The starting design was a 90-residue minibinder directed against a co-chaperone DjlA N-terminal domain-containing protein from Alphaproteobacteria, and it lay with its second helix across a largely helical patch of that target. All structures were modelled, and every verdict on binding came from a computed assessment of the interface rather than from measurement.

Target sequence: MSGLLSSLTNAYQEMLERHRNLPFLKAVMASSAIMAIADGEVTFNERVRIDQILETLDKLAVFDPHEGVDLFNDYIEGIKENSAAGHERCWEDIHAAVEDIETAALMLRICLAICASDGEVNLPEQIAVVTLCSRLGVEPKDCGLYTDLTAEEFLAQSIKQP

Starting binder sequence: SNEEKKYVKKEAKILMEDLKVLKKKIIELIKKADPDQQEKLESIKAEVDALMFILVNNELNVDDIEQIRDDYEEQDEFVDEVEEEIEAEQ

At one end of the binder's second helix, Glu39 formed a salt bridge with the target's Arg135, and Ala46 rested against the same arginine. Further along, the binder's Glu47 and Leu51 lay on target Ile127, Ala50 on Val130 and Thr131, and Ile54 on Gln126 and Ile127. The binder's Phe53 met Val130, Pro140 and the loop residue Tyr146 of the target. In the binder loop that followed, Asn58 made hydrogen bonds to target Gln126 and Tyr146, while Asp64 and Gln67 of the third helix leaned on target Leu123. Each variant was compared with the baseline, meaning the best design up to that point.

The first variant changed the binder's Phe53 to Leu and came out far behind in the prediction. The phenyl ring had bridged the target's Val130, Pro140 and Tyr146, whereas the leucine variant could not be placed on the target with confidence. Leucine is also hydrophobic, but it is shorter and lacks a flat face, so it probably could not span the gap between the target's helix and loop as the ring had.

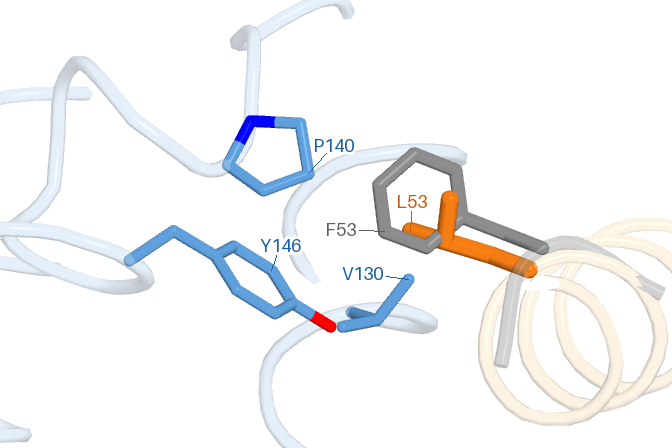
Phe53 to Leu, laid onto the earlier design's pose beside target Val130, Pro140 and Tyr146, with the old side chain in gray, the new one in orange and the target's residues in blue. Dashes in these pictures mark polar contacts in a single prediction; the discussion ignores those that don't recur across predictions.

Ser43 to Asp, in the binder's second helix, was disfavored by the calculation. The serine had only grazed the target's Arg135, and the aspartate formed a salt bridge with it, so the contacts alone did not explain the loss. Possibly a second carboxylate added little to an arginine already paired with the binder's Glu39, while still paying the cost of shedding water.

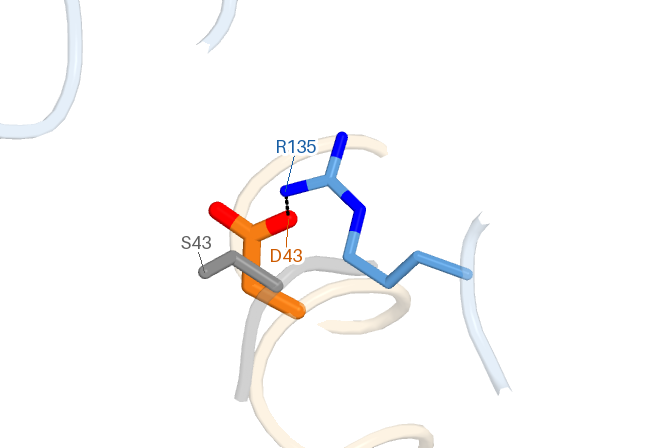
Ser43 to Asp, shown with the target's Arg135.

The next variant combined Ser43 to Gly with Phe53 to Tyr, and it came out ahead in the prediction. Glycine, like serine, made only marginal contact with target Arg135, and tyrosine kept the ring's packing against Val130, Pro140 and Tyr146. Tyrosine preserves the aromatic face and adds a polar tip, which may suit a partly exposed site, but the gain could not be assigned to either substitution. Both were carried into the new baseline.

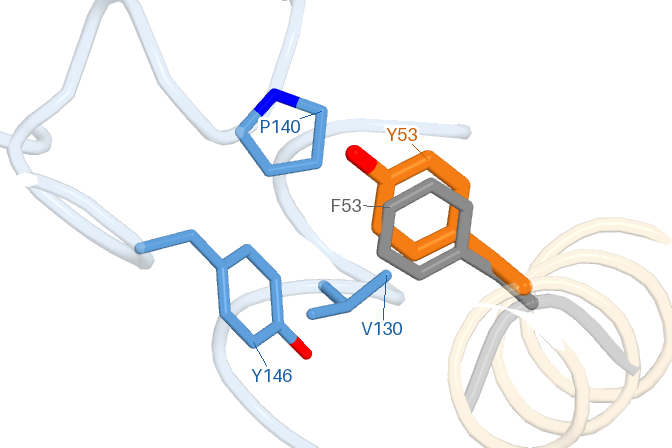
Phe53 to Tyr, with target Val130, Pro140 and Tyr146.

Changing the binder's Asn58 to Val together with Asp64 to Leu was strongly disfavored. Asn58 had hydrogen bonded to target Gln126 and Tyr146, and Asp64 had lain against Leu123; after the change, the model gave no reliable arrangement of the complex. A valine side chain cannot make those hydrogen bonds, which offered a plausible cause, although the leucine may have contributed.

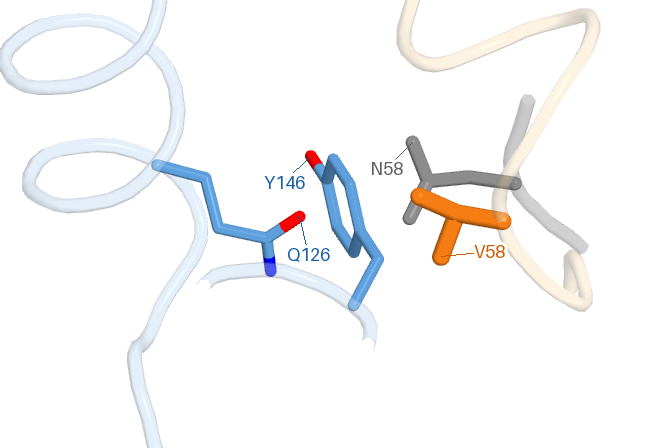
Asn58 to Val, with target Gln126 and Tyr146.

With Leu51 to Ala, the design fell far behind in the prediction. The binder's leucine had covered target Ile127, and the alanine kept no consistent contact with the target. The binder's Glu47 also lost its packing on Ile127, while Asp49 gained a hydrogen bond to target Ser134. The likely lesson was that Ile127 needed a sizeable nonpolar partner, whose loss a new polar contact elsewhere did not repay.

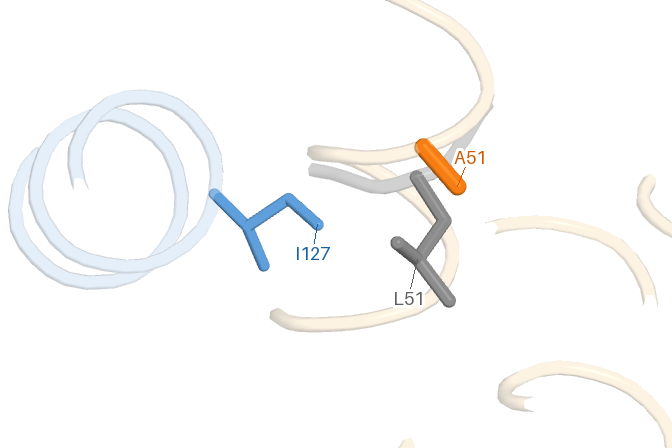
Leu51 to Ala, beside the target's Ile127.

The calculation strongly disfavored Ala50 to Met. The binder's alanine had sat against target Val130 and Thr131, but the variant adopted a different pose, with the methionine lying on target Tyr12. This suggested that the two helices approached too closely at position 50 to admit a long side chain, even a flexible and hydrophobic one.

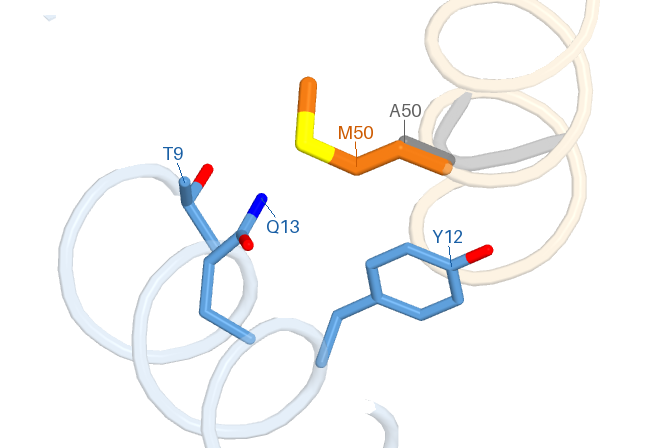
Ala50 to Met, with the old binder laid onto the new pose near target Thr9, Tyr12 and Gln13.

A variant carrying Gly43 to Asp and Ala46 to Thr finished well behind the baseline in the prediction. Both binder positions had faced target Arg135, the glycine only distantly and the alanine in direct contact, and no dependable pose remained. Aspartate at 43 had already been unfavorable on its own, and a branched threonine may have crowded the arginine, but their shares could not be separated.

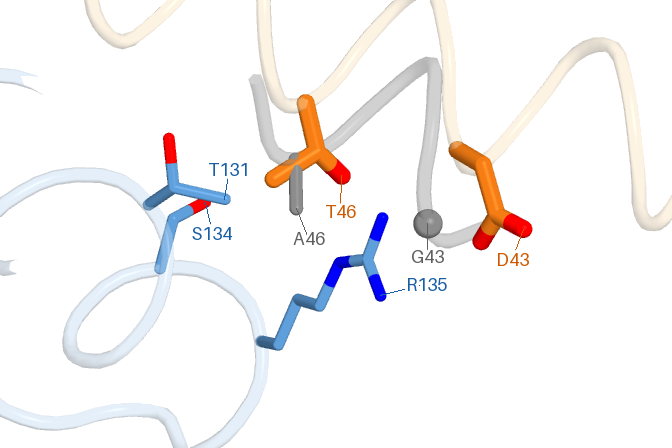
Ala46 to Thr and Gly43 to Asp, with target Thr131, Ser134 and Arg135.

Pairing Glu47 to Arg with Ala50 to Asp was heavily disfavored by the calculation. The original binder residues had packed against target Ile127 and against Val130 and Thr131, respectively, and the variant found no convincing position on the target. An aspartate at 50 would press a larger, charged group against a mostly nonpolar surface, a reasonable suspect, though this variant alone could not distinguish the two substitutions.

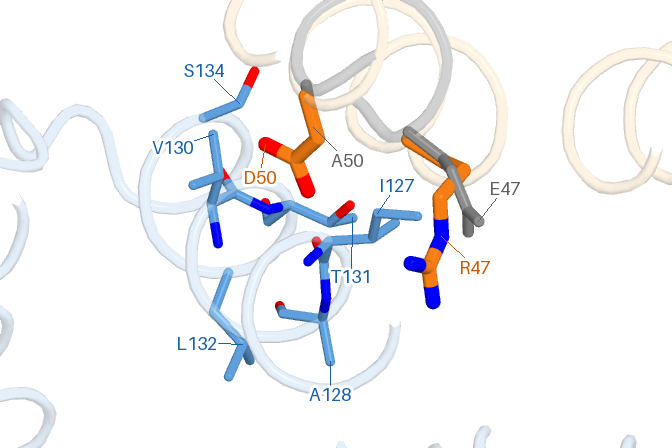
Ala50 to Asp and Glu47 to Arg, laid onto the earlier design's pose near target Ile127, Val130, Thr131 and Ser134.

Asp49 to Arg, made alongside Ala50 to Leu, likewise came out far behind in the prediction. The binder's Asp49 had merely brushed target Ser134, whereas Ala50 had fitted against Val130 and Thr131, and the altered complex was not confidently modelled. Leucine would suit that surface chemically, so the result was consistent with a limit on size at 50, although an effect of the arginine could not be excluded.

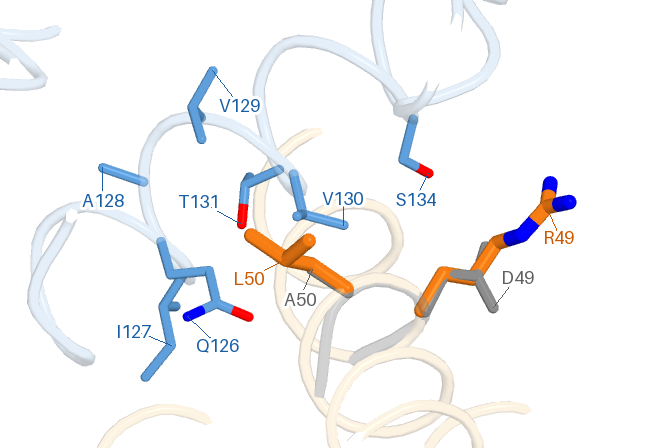
Ala50 to Leu and Asp49 to Arg, laid onto the earlier design's pose near target Ile127, Val130, Thr131 and Ser134.

Asn57 to Lys, at the end of the binder's second helix, left the prediction essentially unchanged. The asparagine had scarcely reached target Tyr146, and the lysine lay against it. Any benefit from laying methylene groups on the ring may have been offset by restraining so flexible a side chain. The substitution was not kept.

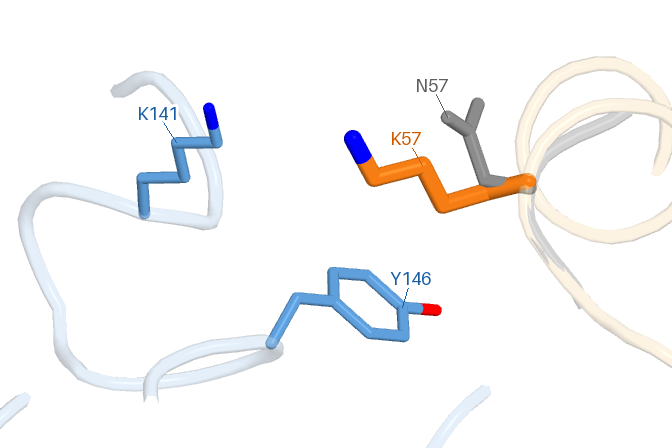
Asn57 to Lys, with target Lys141 and Tyr146.

In the binder's third helix, Ile68 to Phe was disfavored by a wide margin. The isoleucine had been only just in reach of target Leu123, whereas the phenylalanine packed on both Leu123 and Ile127. However, the binder's Gln67 lost Leu123 and its Glu47 lost Ile127, while new hydrogen bonds joined Glu47 to target Thr131 and Asp49 to target Ser134. The bulky ring appeared to have won its contacts by shifting an interface that had fitted better before.

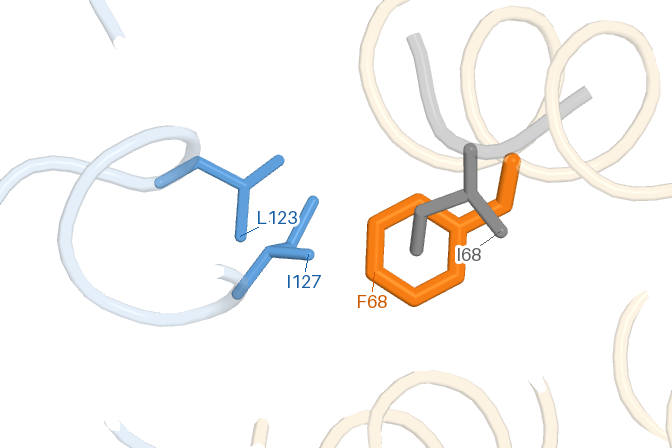
Ile68 to Phe, with target Leu123 and Ile127.

Made on its own, Glu47 to Arg was favored by the calculation and entered the baseline. Both residues packed on target Ile127, so the contacts did not reveal the cause. Arginine's longer aliphatic stem may have covered the isoleucine better while leaving its charge in solvent. The result also pointed to Asp50 as the damaging member of the earlier pair that had included this arginine.

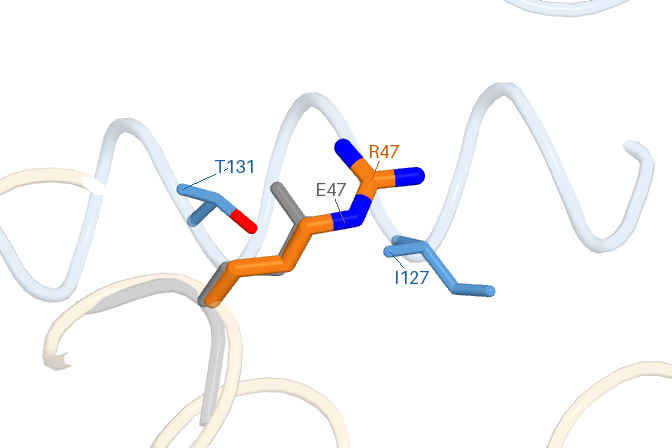
Glu47 to Arg, with target Ile127 and Thr131.

Arg47 to Gln, combined with Asp64 to His, dropped far behind in the prediction. The shorter glutamine only skimmed target Ile127 and Thr131, and the binder's Ile54 lost a contact that it made with target Val130 in the baseline. Histidine lay on target Leu123 as the aspartate had. Poorer coverage of the nonpolar patch was a plausible explanation, but the histidine could not be cleared.

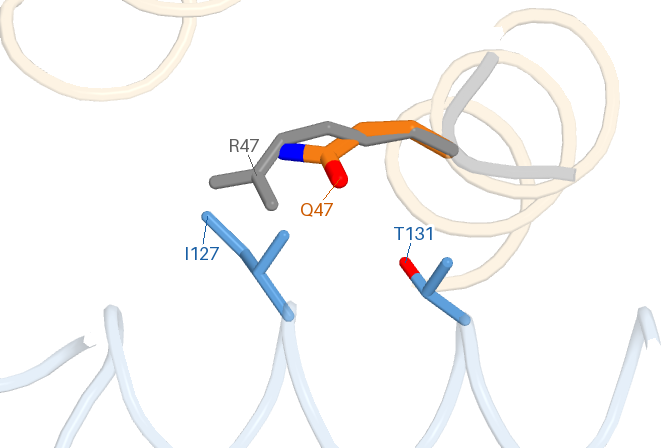
Arg47 to Gln, with target Ile127 and Thr131.

The variant with Asp36 to Lys and Asn57 to His came out ahead in the prediction, and both substitutions were retained. Binder position 36 had no lasting contact with the target before or after, while His57 packed against target Tyr146, which the asparagine had hardly reached. Since lysine at 57 had made that contact without benefit, a rigid ring may have been the better partner for tyrosine. The charge reversal at 36 could also have helped, by altering the acidic binder's overall charge or its helix stability.

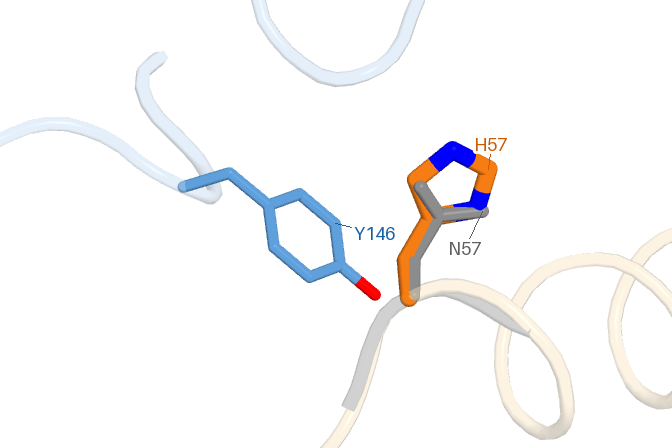
Asn57 to His, beside the target's Tyr146.

Ala50 to Val together with Tyr53 to Trp was strongly disfavored. The binder's alanine had fitted against target Val130 and Thr131, and its tyrosine against Val130, Pro140 and Tyr146, but the variant yielded no trustworthy pose. Both substitutions added bulk around Val130, and either could have pushed the helices apart.

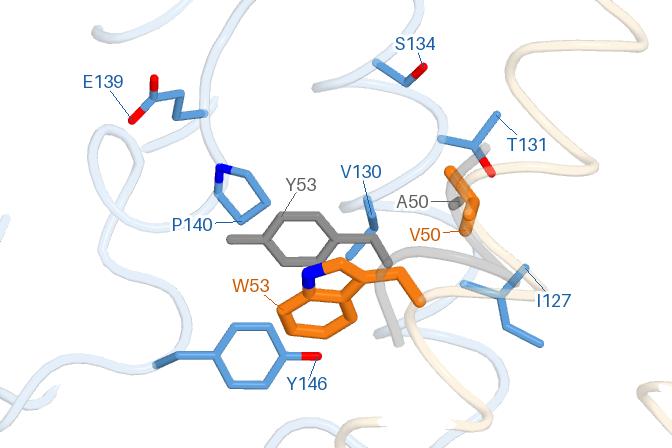
Tyr53 to Trp and Ala50 to Val, with surrounding target residues including Val130, Thr131, Pro140 and Tyr146.

The best design overall therefore carried Asp36 to Lys, Ser43 to Gly, Glu47 to Arg, Phe53 to Tyr and Asn57 to His. It came out far ahead of the starting design in the prediction, and its interface was modelled with confidence.

Final binder sequence: SNEEKKYVKKEAKILMEDLKVLKKKIIELIKKADPKQQEKLEGIKARVDALMYILVHNELNVDDIEQIRDDYEEQDEFVDEVEEEIEAEQ

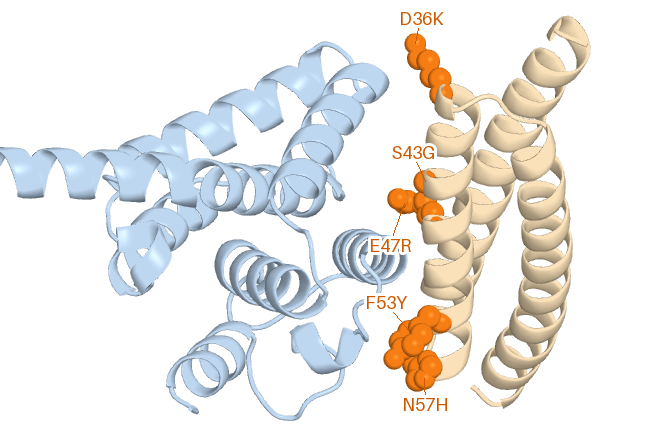
The whole final complex, with the target in pale blue, the binder in pale orange and the side chains that differ from the start as orange spheres.

Taken together, the predictions favored a binder helix lying close against the target's Ile127, Val130 and Thr131. That fit rested on a small alanine at binder position 50, substantial nonpolar side chains at 51 and 54, and a long side chain at 47, where arginine did best. A phenylalanine or tyrosine ring at 53 spanned target Val130, Pro140 and Tyr146. Around this core, the favored design placed the binder's His57 on Tyr146, hydrogen bonded Asn58 to Gln126 and Tyr146, met Arg135 with Glu39 and a small Ala46, and rested Asp64 and Gln67 on Leu123. The calculations argued against enlarging position 50, trimming Leu51, losing the ring at 53, and introducing aspartate at 43 or phenylalanine at 68. Paired substitutions also cast doubt on threonine at 46, tryptophan at 53, a nonpolar residue at 58 and replacements for Asp64. Above all, they favored preserving the close fit of the central helix over adding contacts that disturbed it.